# Fitting a nanobody to a Methylobacterium DUF4258 protein

The nanobody covers a patch of strands and loops where prolines and other nonpolar side chains lie among glutamates. This surface belongs to a DUF4258 domain-containing protein from an unclassified Methylobacterium. All structures and binding effects here are computed, and none has been tested by experiment.

Target sequence: MRITDGTHALDNLADRALERVWIERTVTEPEVAEPDPKHPERIRAYRSVPERDGRILRVVSVPTEGGVHIITAFLDRSRRRPREVAV

Starting nanobody: QVQLVESGGGLVQAGGSLRLSCAASGSIFSILLMGWYRQAPGKQRELVAVITRNGSTNYADSVEGRSTISSDNAKNTVYLQLSSLKPEDTAVYYCNAFALRRLRRPRLEAYWGQGTQVTVSS

Modelled complex:
């Protein structure tokens, strides 16, 4: 699966405290994936980032002919799952 | 592995209608959404319509009011009814699905059909 980011979604990753490998890992092997409620053609993929104290990374993508195109990526503070609380 | 098979394309006069079908098959998985994209010669593939498993939809502006997407979730099949067709609707229409594959490890993948030609004559 090819991952493209020609929309500037991944610009200045260091300034945003993000690594490309975290984004790629989240898109390909999400812990949770769901359609975006506002834009149902987009998929929200979520994965915890051990390197950032288990914070949840959200990556939003759309399909392309050869894979996916990244729309946005950020650490989602509202989705942090403490290990003591079951969902 | 998900396989998508489109049908229902063809030649139609302007002002006419077509119904496209896409059936998903395979030994897999959670299909999160299905939809239709189209690609005219020399252009990029663009969204036409999408539907989620819970029935939420979105349409491209160019077909809104002239198209209806629907699904039969039991058959993993989506339908696109196109009406008031125009020559600019001429394209190859591709079925798309986002699915989560769960056999060994979860993997999110986008799947595409081979496409069905829609040609609208003036």
């Amino acid at each position: 699966m090819r991952i493209t980011d020609g929309t500037h979604a991944l610009d200045n990753l260091a300034d945003r405290a993000l690594e490309r490998v975290w984004i790629e890992r989240t898109v390909t092997e999400p812990e949770v994936a769901e359609p975006d409620p506002k834009h149902p053609e987009r998929i929200r993929a979520y994965r915890s980032v051990p390197e950032r104290d288990g914070r949840i990374l959200r990556v939003v993508s759309v399909p392309t002919e050869g894979g996916v195109h990244i729309i946005t990526a950020f650490l989602d503070r509202s989705r942090r799952r403490p290990r003591e609380v079951a969902v | 592995q998900v396989q998508l098979v489109e049908s229902g394309g063809g030649l139609v006069q302007a002002g006419g209608s077509l119904r496209l079908s896409c059936a998903a098959s395979g030994s897999i998985f959670s299909i999160l959404l299905m939809g239709w994209y189209r690609q005219a010669p020399g252009k990029q593939r663009e969204l036409v319509a999408v539907i989620t498993r819970n029935g939420s939809t979105n349409y491209a502006d160019s077909v809104e009011g002239r198209s209806t997407i629907s699904s039969d979730n039991a058959k993993n099949t989506v339908y696109l009814q196109l009406s008031s067709l125009k020559p600019e609707d001429t394209a190859v229409y591709y079925c798309n699905a986002f699915a989560l594959r769960r056999l060994r490890r979860p993997r999110l993948e986008a799947y595409w059909g081979q496409g069905t030609q829609v040609t609208v004559s003036s």

Numbering is sequential along each chain, with no antibody scheme. Mutations are always in the binder, and each mutant is built on and compared with the running best, initially the starting nanobody.

## 1. Positions 33 and 56

Problem: CDR1's L33 packs against target P35, E41 and I43, while CDR2's S56 grazes P40. What follows from L to D at position 33 and S to D at position 56?

Solution: Predicted affinity decreases sharply, so the starting design stays. No reliable binding pose emerges. Added negative charge near target E41 may be repelled, though neither mutation is isolated.

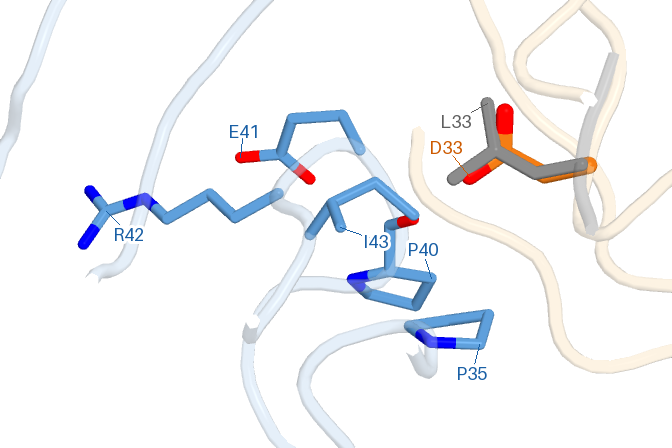
L to D at position 33, overlaid on the earlier pose near target P35, E41 and I43, with the old side chain gray, the new orange and target residues blue. Throughout, dashed lines are the polar contacts of just the one model drawn; some don't hold up in repeat predictions, and the text doesn't count them.

## 2. Position 58

Problem: CDR2's N58 touches target P40 and hydrogen-bonds to E41. What does N to K at position 58 do?

Solution: Predicted affinity increases, making this the running best. Lysine packs against both residues and forms a salt bridge with E41. Complementary charge probably explains the gain, even though binder R107 loses its bridge to target E29.

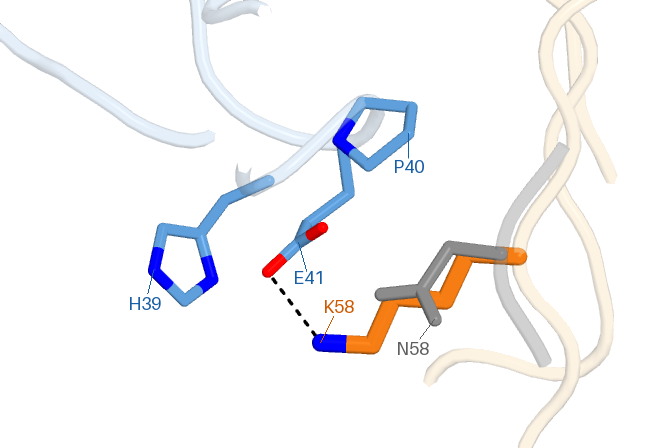
N to K at position 58, beside target P40 and E41.

## 3. Positions 33 and 108

Problem: L33 touches target E41 and I43. CDR3's L108 rests on P30 and shares a backbone hydrogen bond with T28. How do L to I at position 33 and L to T at position 108 fare?

Solution: The pair is dropped because predicted affinity decreases. Isoleucine adds target P35 and threonine bonds to V27's backbone, but binder A110 loses target P63. Threonine may suit this nonpolar spot poorly, though either mutation could be responsible.

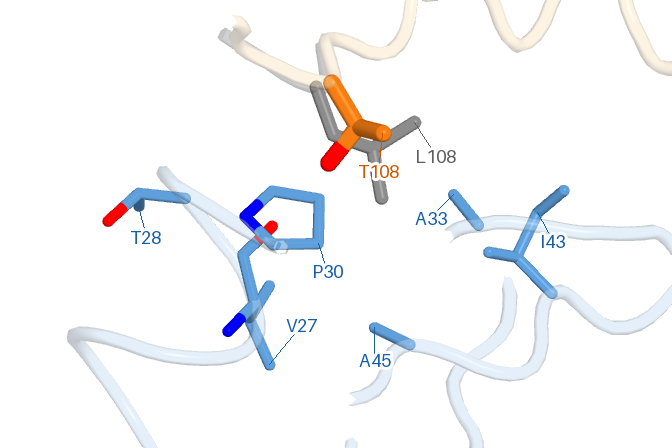
L to T at position 108, near target V27, T28 and P30.

## 4. Positions 56 and 58

Problem: S56 skims target P40, and K58 pairs with E41. What comes of S to Y at position 56 with K to S at position 58?

Solution: Predicted affinity decreases, and the running best stands. Tyrosine reaches target P37, while serine offers E41 a hydrogen bond instead of a salt bridge. The missing charge is the likely cost.

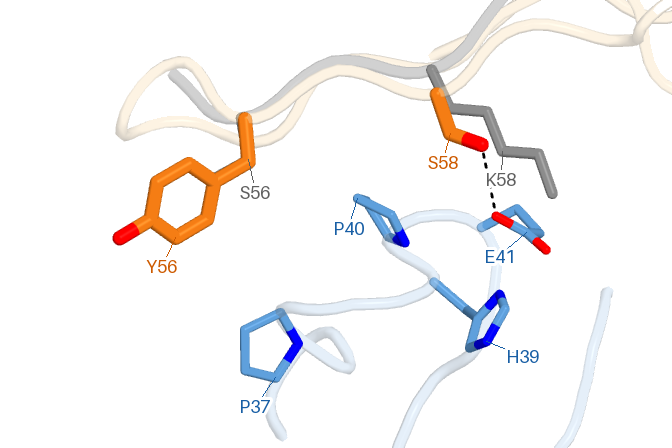
S to Y at position 56 and K to S at position 58, near target P37, P40 and E41.

## 5. Position 98

Problem: CDR3's F98 lies against target I43, V62, P63 and V68. What about F to M at position 98?

Solution: This becomes the running best, as predicted affinity increases. Methionine keeps only I43 and P63. Its flexibility may ease the fit, but the contacts alone do not explain the gain.

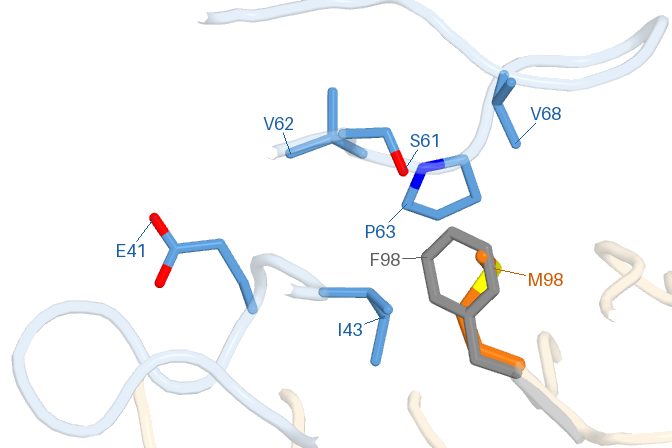
F to M at position 98, among target I43, V62, P63 and V68.

## 6. Positions 98 and 110

Problem: M98 touches target I43 and P63, and CDR3's A110 also meets P63. What happens with M to F at position 98 and A to P at position 110?

Solution: Predicted affinity holds steady, so neither is kept. Phenylalanine regains its contacts, and proline adds target M1, G67 and V68. A benefit from proline may offset the loss of methionine.

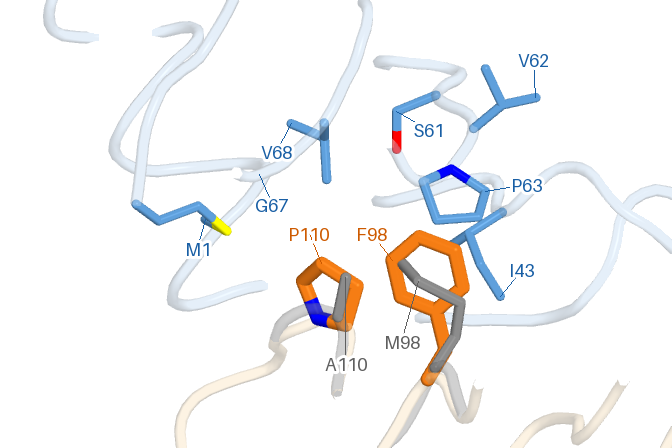
M to F at position 98 and A to P at position 110, around target M1, P63 and V68.

## 7. Position 105

Problem: CDR3's R105 sits near the like-charged target R47. Does R to Q at position 105 matter?

Solution: Predicted affinity barely moves, and arginine stays. Glutamine packs on target E29. It removes any repulsion from R47 but also any attraction to E29, which may cancel out.

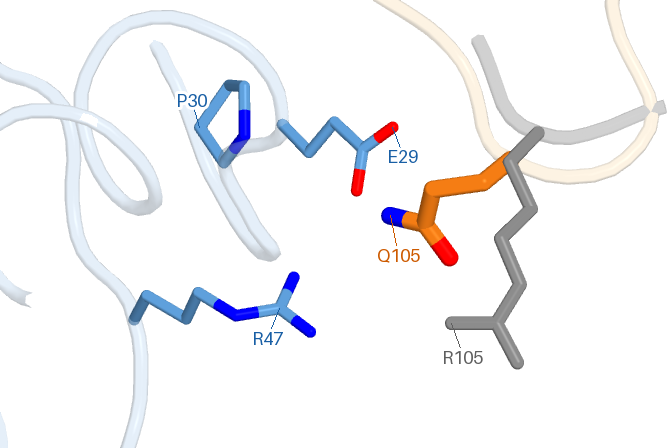
R to Q at position 105, near target E29 and R47.

## 8. Positions 57 and 107

Problem: CDR2's T57 brushes target P40, and CDR3's R107 leans on T28. What do T to R at position 57 and R to Y at position 107 bring?

Solution: With predicted affinity essentially unchanged, both are set aside. The new arginine remains marginal, and tyrosine touches target T28 and E29. Both positions seem peripheral.

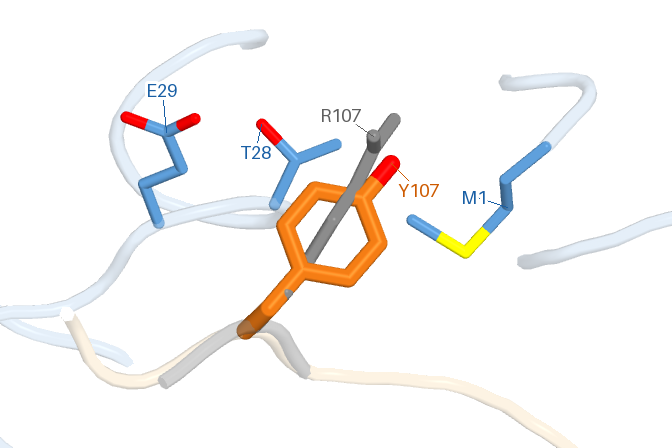
R to Y at position 107, beside target T28 and E29.

## 9. Position 32

Problem: CDR1's L32 nestles against target A33, P35 and I43. What is the effect of L to S at position 32?

Solution: Leucine stays, because predicted affinity decreases. Serine keeps P35 and hydrogen-bonds to A33's backbone but loses I43. The polar bond apparently cannot replace nonpolar packing.

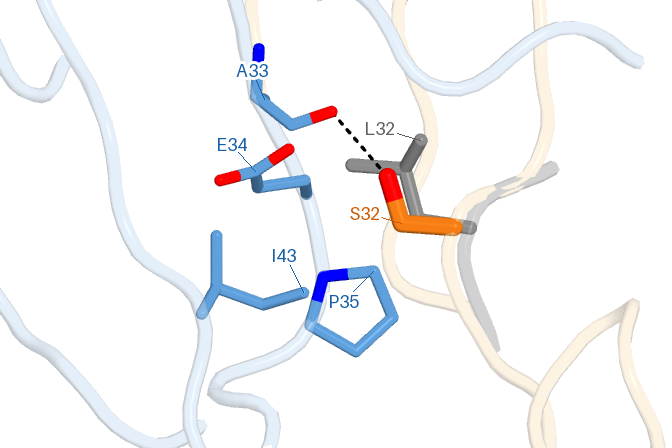
L to S at position 32, near target A33, P35 and I43.

## 10. Positions 106 and 110

Problem: CDR3's P106 grazes target E29, and A110 touches P63. How do P to L at position 106 and A to P at position 110 perform?

Solution: Predicted affinity increases, and both enter the running best. Leucine skims target T28 through E31, proline packs on M1, G67 and V68, and binder L100 gains target A33. Better packing or a reshaped loop could be responsible, and neither mutation can be credited alone.

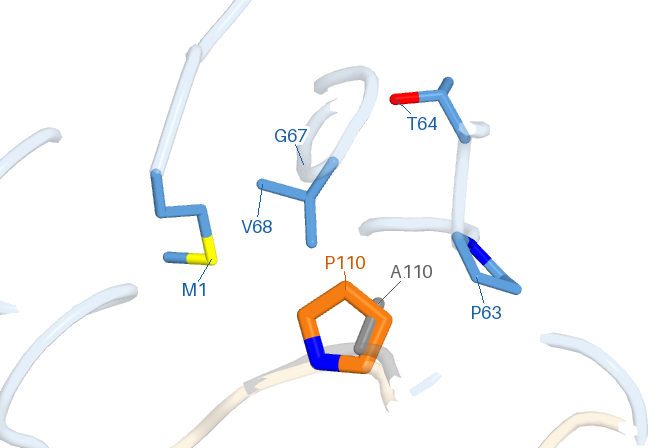
A to P at position 110, near target M1, G67 and V68.

## 11. Positions 50 and 100

Problem: CDR2's V50 contacts target E41, and CDR3's L100 contacts A33. What results from V to Q at position 50 and L to D at position 100?

Solution: A large decrease in predicted affinity rules out the pair. The model finds no dependable pose. Replacing two nonpolar contacts, one with a negative charge, plausibly suits this acidic surface badly.

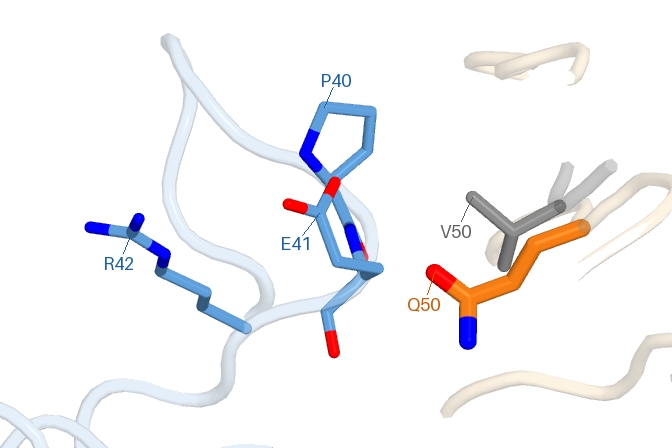
V to Q at position 50, near target P40 and E41.

## 12. Position 58

Problem: K58 packs on target P40 and forms a salt bridge with E41. How does K to R at position 58 compare?

Solution: Predicted affinity is similar, and lysine remains. Arginine touches both residues without the bridge, suggesting that nearby positive charge matters more than exact pairing.

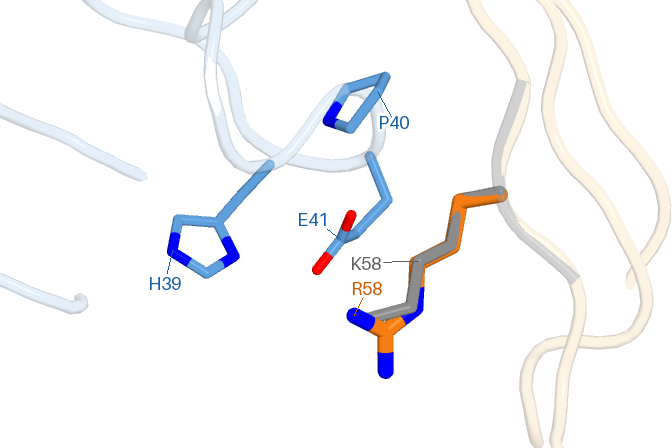
K to R at position 58, beside target P40 and E41.

## 13. Position 57

Problem: T57 lies at the fringe of target P40. What does T to L at position 57 change?

Solution: Threonine is retained, with predicted affinity about level. Leucine hardly reaches P40 either, so its nonpolar surface probably goes unused.

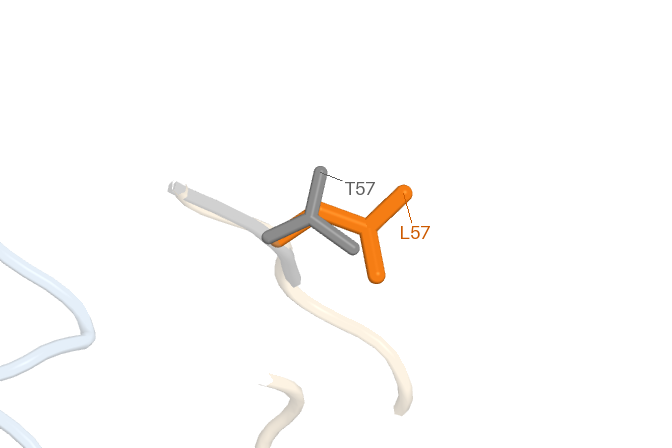
T to L at position 57, with no target residue close enough to draw.

## 14. Positions 100 and 107

Problem: L100 rests on target A33, while R107 now only brushes T28 and E29. What about L to N at position 100 and R to K at position 107?

Solution: Predicted affinity decreases, and both are discarded. Asparagine makes no lasting contact and lysine skims T28, although binder R102 gains a salt bridge to target E29. Lost leucine packing is the likelier cause.

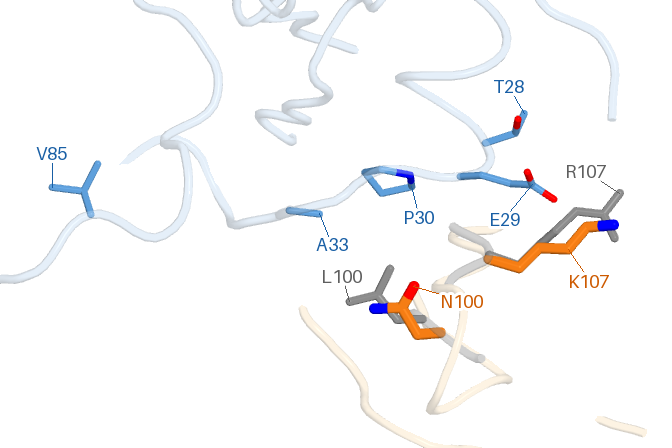
L to N at position 100 and R to K at position 107, near target T28, E29 and A33.

## 15. Position 108

Problem: L108 meets target P30 and bonds to T28 through its backbone. What follows from L to F at position 108?

Solution: No clear change in predicted affinity appears, so leucine stays. Phenylalanine keeps both contacts and adds target V27 and I43, while binder W112 loses packing on target E65. These shifts may balance.

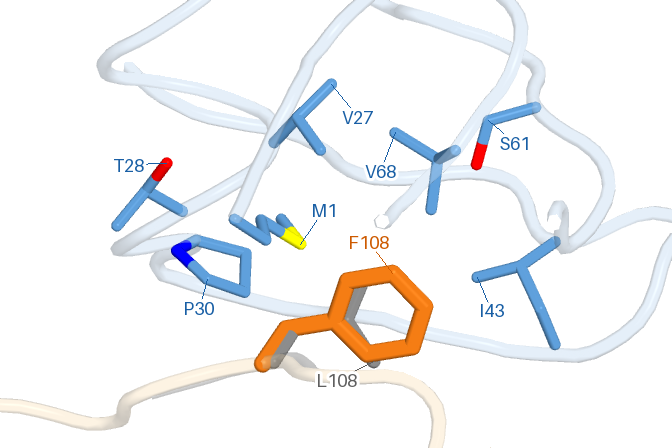
L to F at position 108, among target V27, P30 and I43.

## 16. Positions 106 and 110

Problem: L106 skims target T28 through E31, and P110 packs on M1, G67 and V68. How do L to K at position 106 and P to Y at position 110 fare?

Solution: Predicted affinity decreases steeply, leaving the running best in place. Lysine bonds to target E31's backbone. Tyrosine bonds to S61 and touches P63 and V68, but loses M1 and G67. Its bulk may distort the loop, though lysine could share the blame.

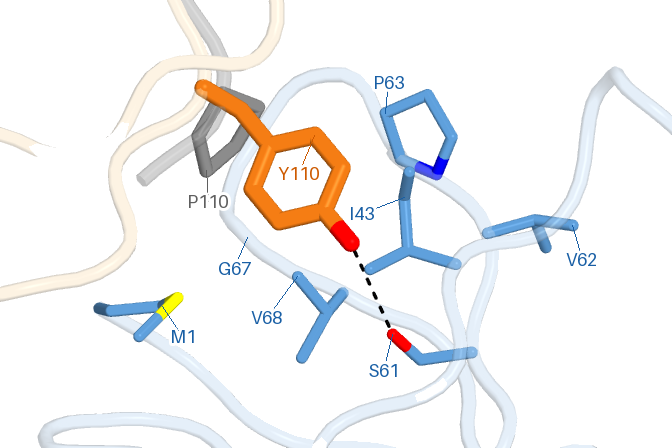
P to Y at position 110, near target S61, P63 and V68.

## 17. Position 33

Problem: L33 lies against target E41 and I43. What does L to G at position 33 do?

Solution: Predicted affinity is little changed, and the mutant is not adopted. Glycine makes no steady contact, while binder P110 gains target P63. Leucine seems dispensable, so mutant 1 more likely suffered from added charge than lost packing.

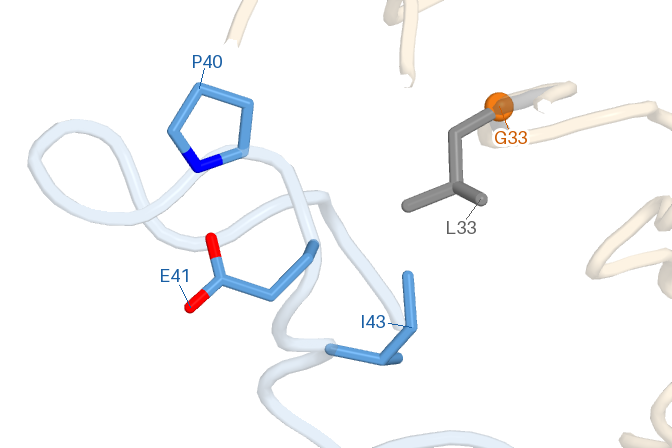
L to G at position 33, near target E41 and I43.

## 18. Positions 33 and 98

Problem: L33 touches target E41 and I43, and M98 touches I43 and P63. What comes of L to S at position 33 with M to W at position 98?

Solution: The running best stays, as predicted affinity is comparable. Serine grazes target I43, and tryptophan adds V62 and V68. Binder L100, P110 and W112 each lose a contact, so the ring may simply redistribute packing.

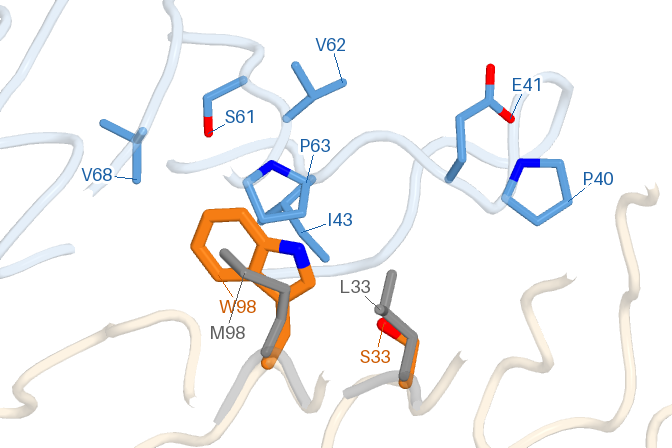
L to S at position 33 and M to W at position 98, around target I43, V62 and P63.

## 19. Position 32

Problem: L32 packs against target A33, P35 and I43. How does L to I at position 32 compare?

Solution: Predicted affinity stays about the same, and leucine is kept. Isoleucine preserves those contacts and adds target E34, suggesting that either nonpolar shape serves.

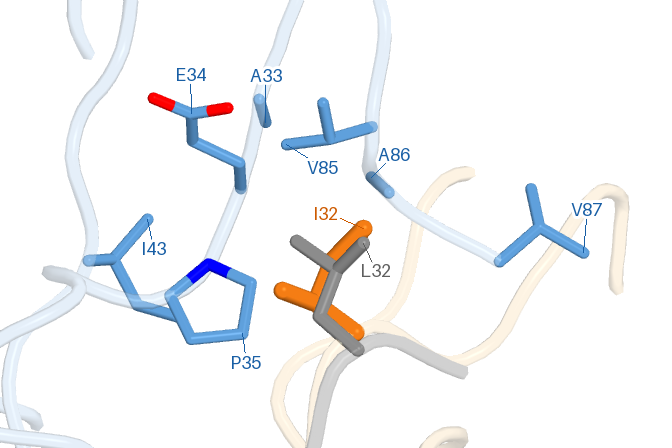
L to I at position 32, beside target A33, E34, P35 and I43.

## What the target wants

The overall best is mutant 10, carrying N to K at position 58, F to M at position 98, P to L at position 106 and A to P at position 110. Its modeled interface is confident, and its predicted affinity is far above the starting design's.

Final nanobody: QVQLVESGGGLVQAGGSLRLSCAASGSIFSILLMGWYRQAPGKQRELVAVITRNGSTKYADSVEGRSTISSDNAKNTVYLQLSSLKPEDTAVYYCNAMALRRLRRLRLEPYWGQGTQVTVSS

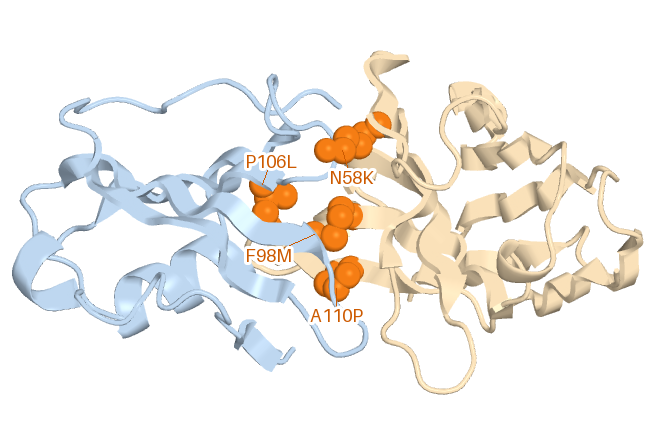
The final complex, with the target pale blue, the binder pale orange and side chains that differ from the start as orange spheres.

The predictions favor leucine or isoleucine at binder position 32 against target A33, P35 and I43, and lysine or arginine at 58 beside target E41. In CDR3 they favor methionine at 98 on target I43 and P63, probably leucine at 100, leucine or phenylalanine at 108 on target P30, and L106 together with P110. Binder framework residues Y37, R45 and W112 contact target P63 through E65, but were never varied.

Binder positions 57, 105 and 107 look tolerant, and 33 accepts small neutral residues. The predictions disfavor serine at 32 and, on the evidence of paired mutations, aspartate near the target's glutamates, polar replacements at 50, 100 and 108, and K106 with Y110. Extra contacts alone do not reliably increase predicted affinity.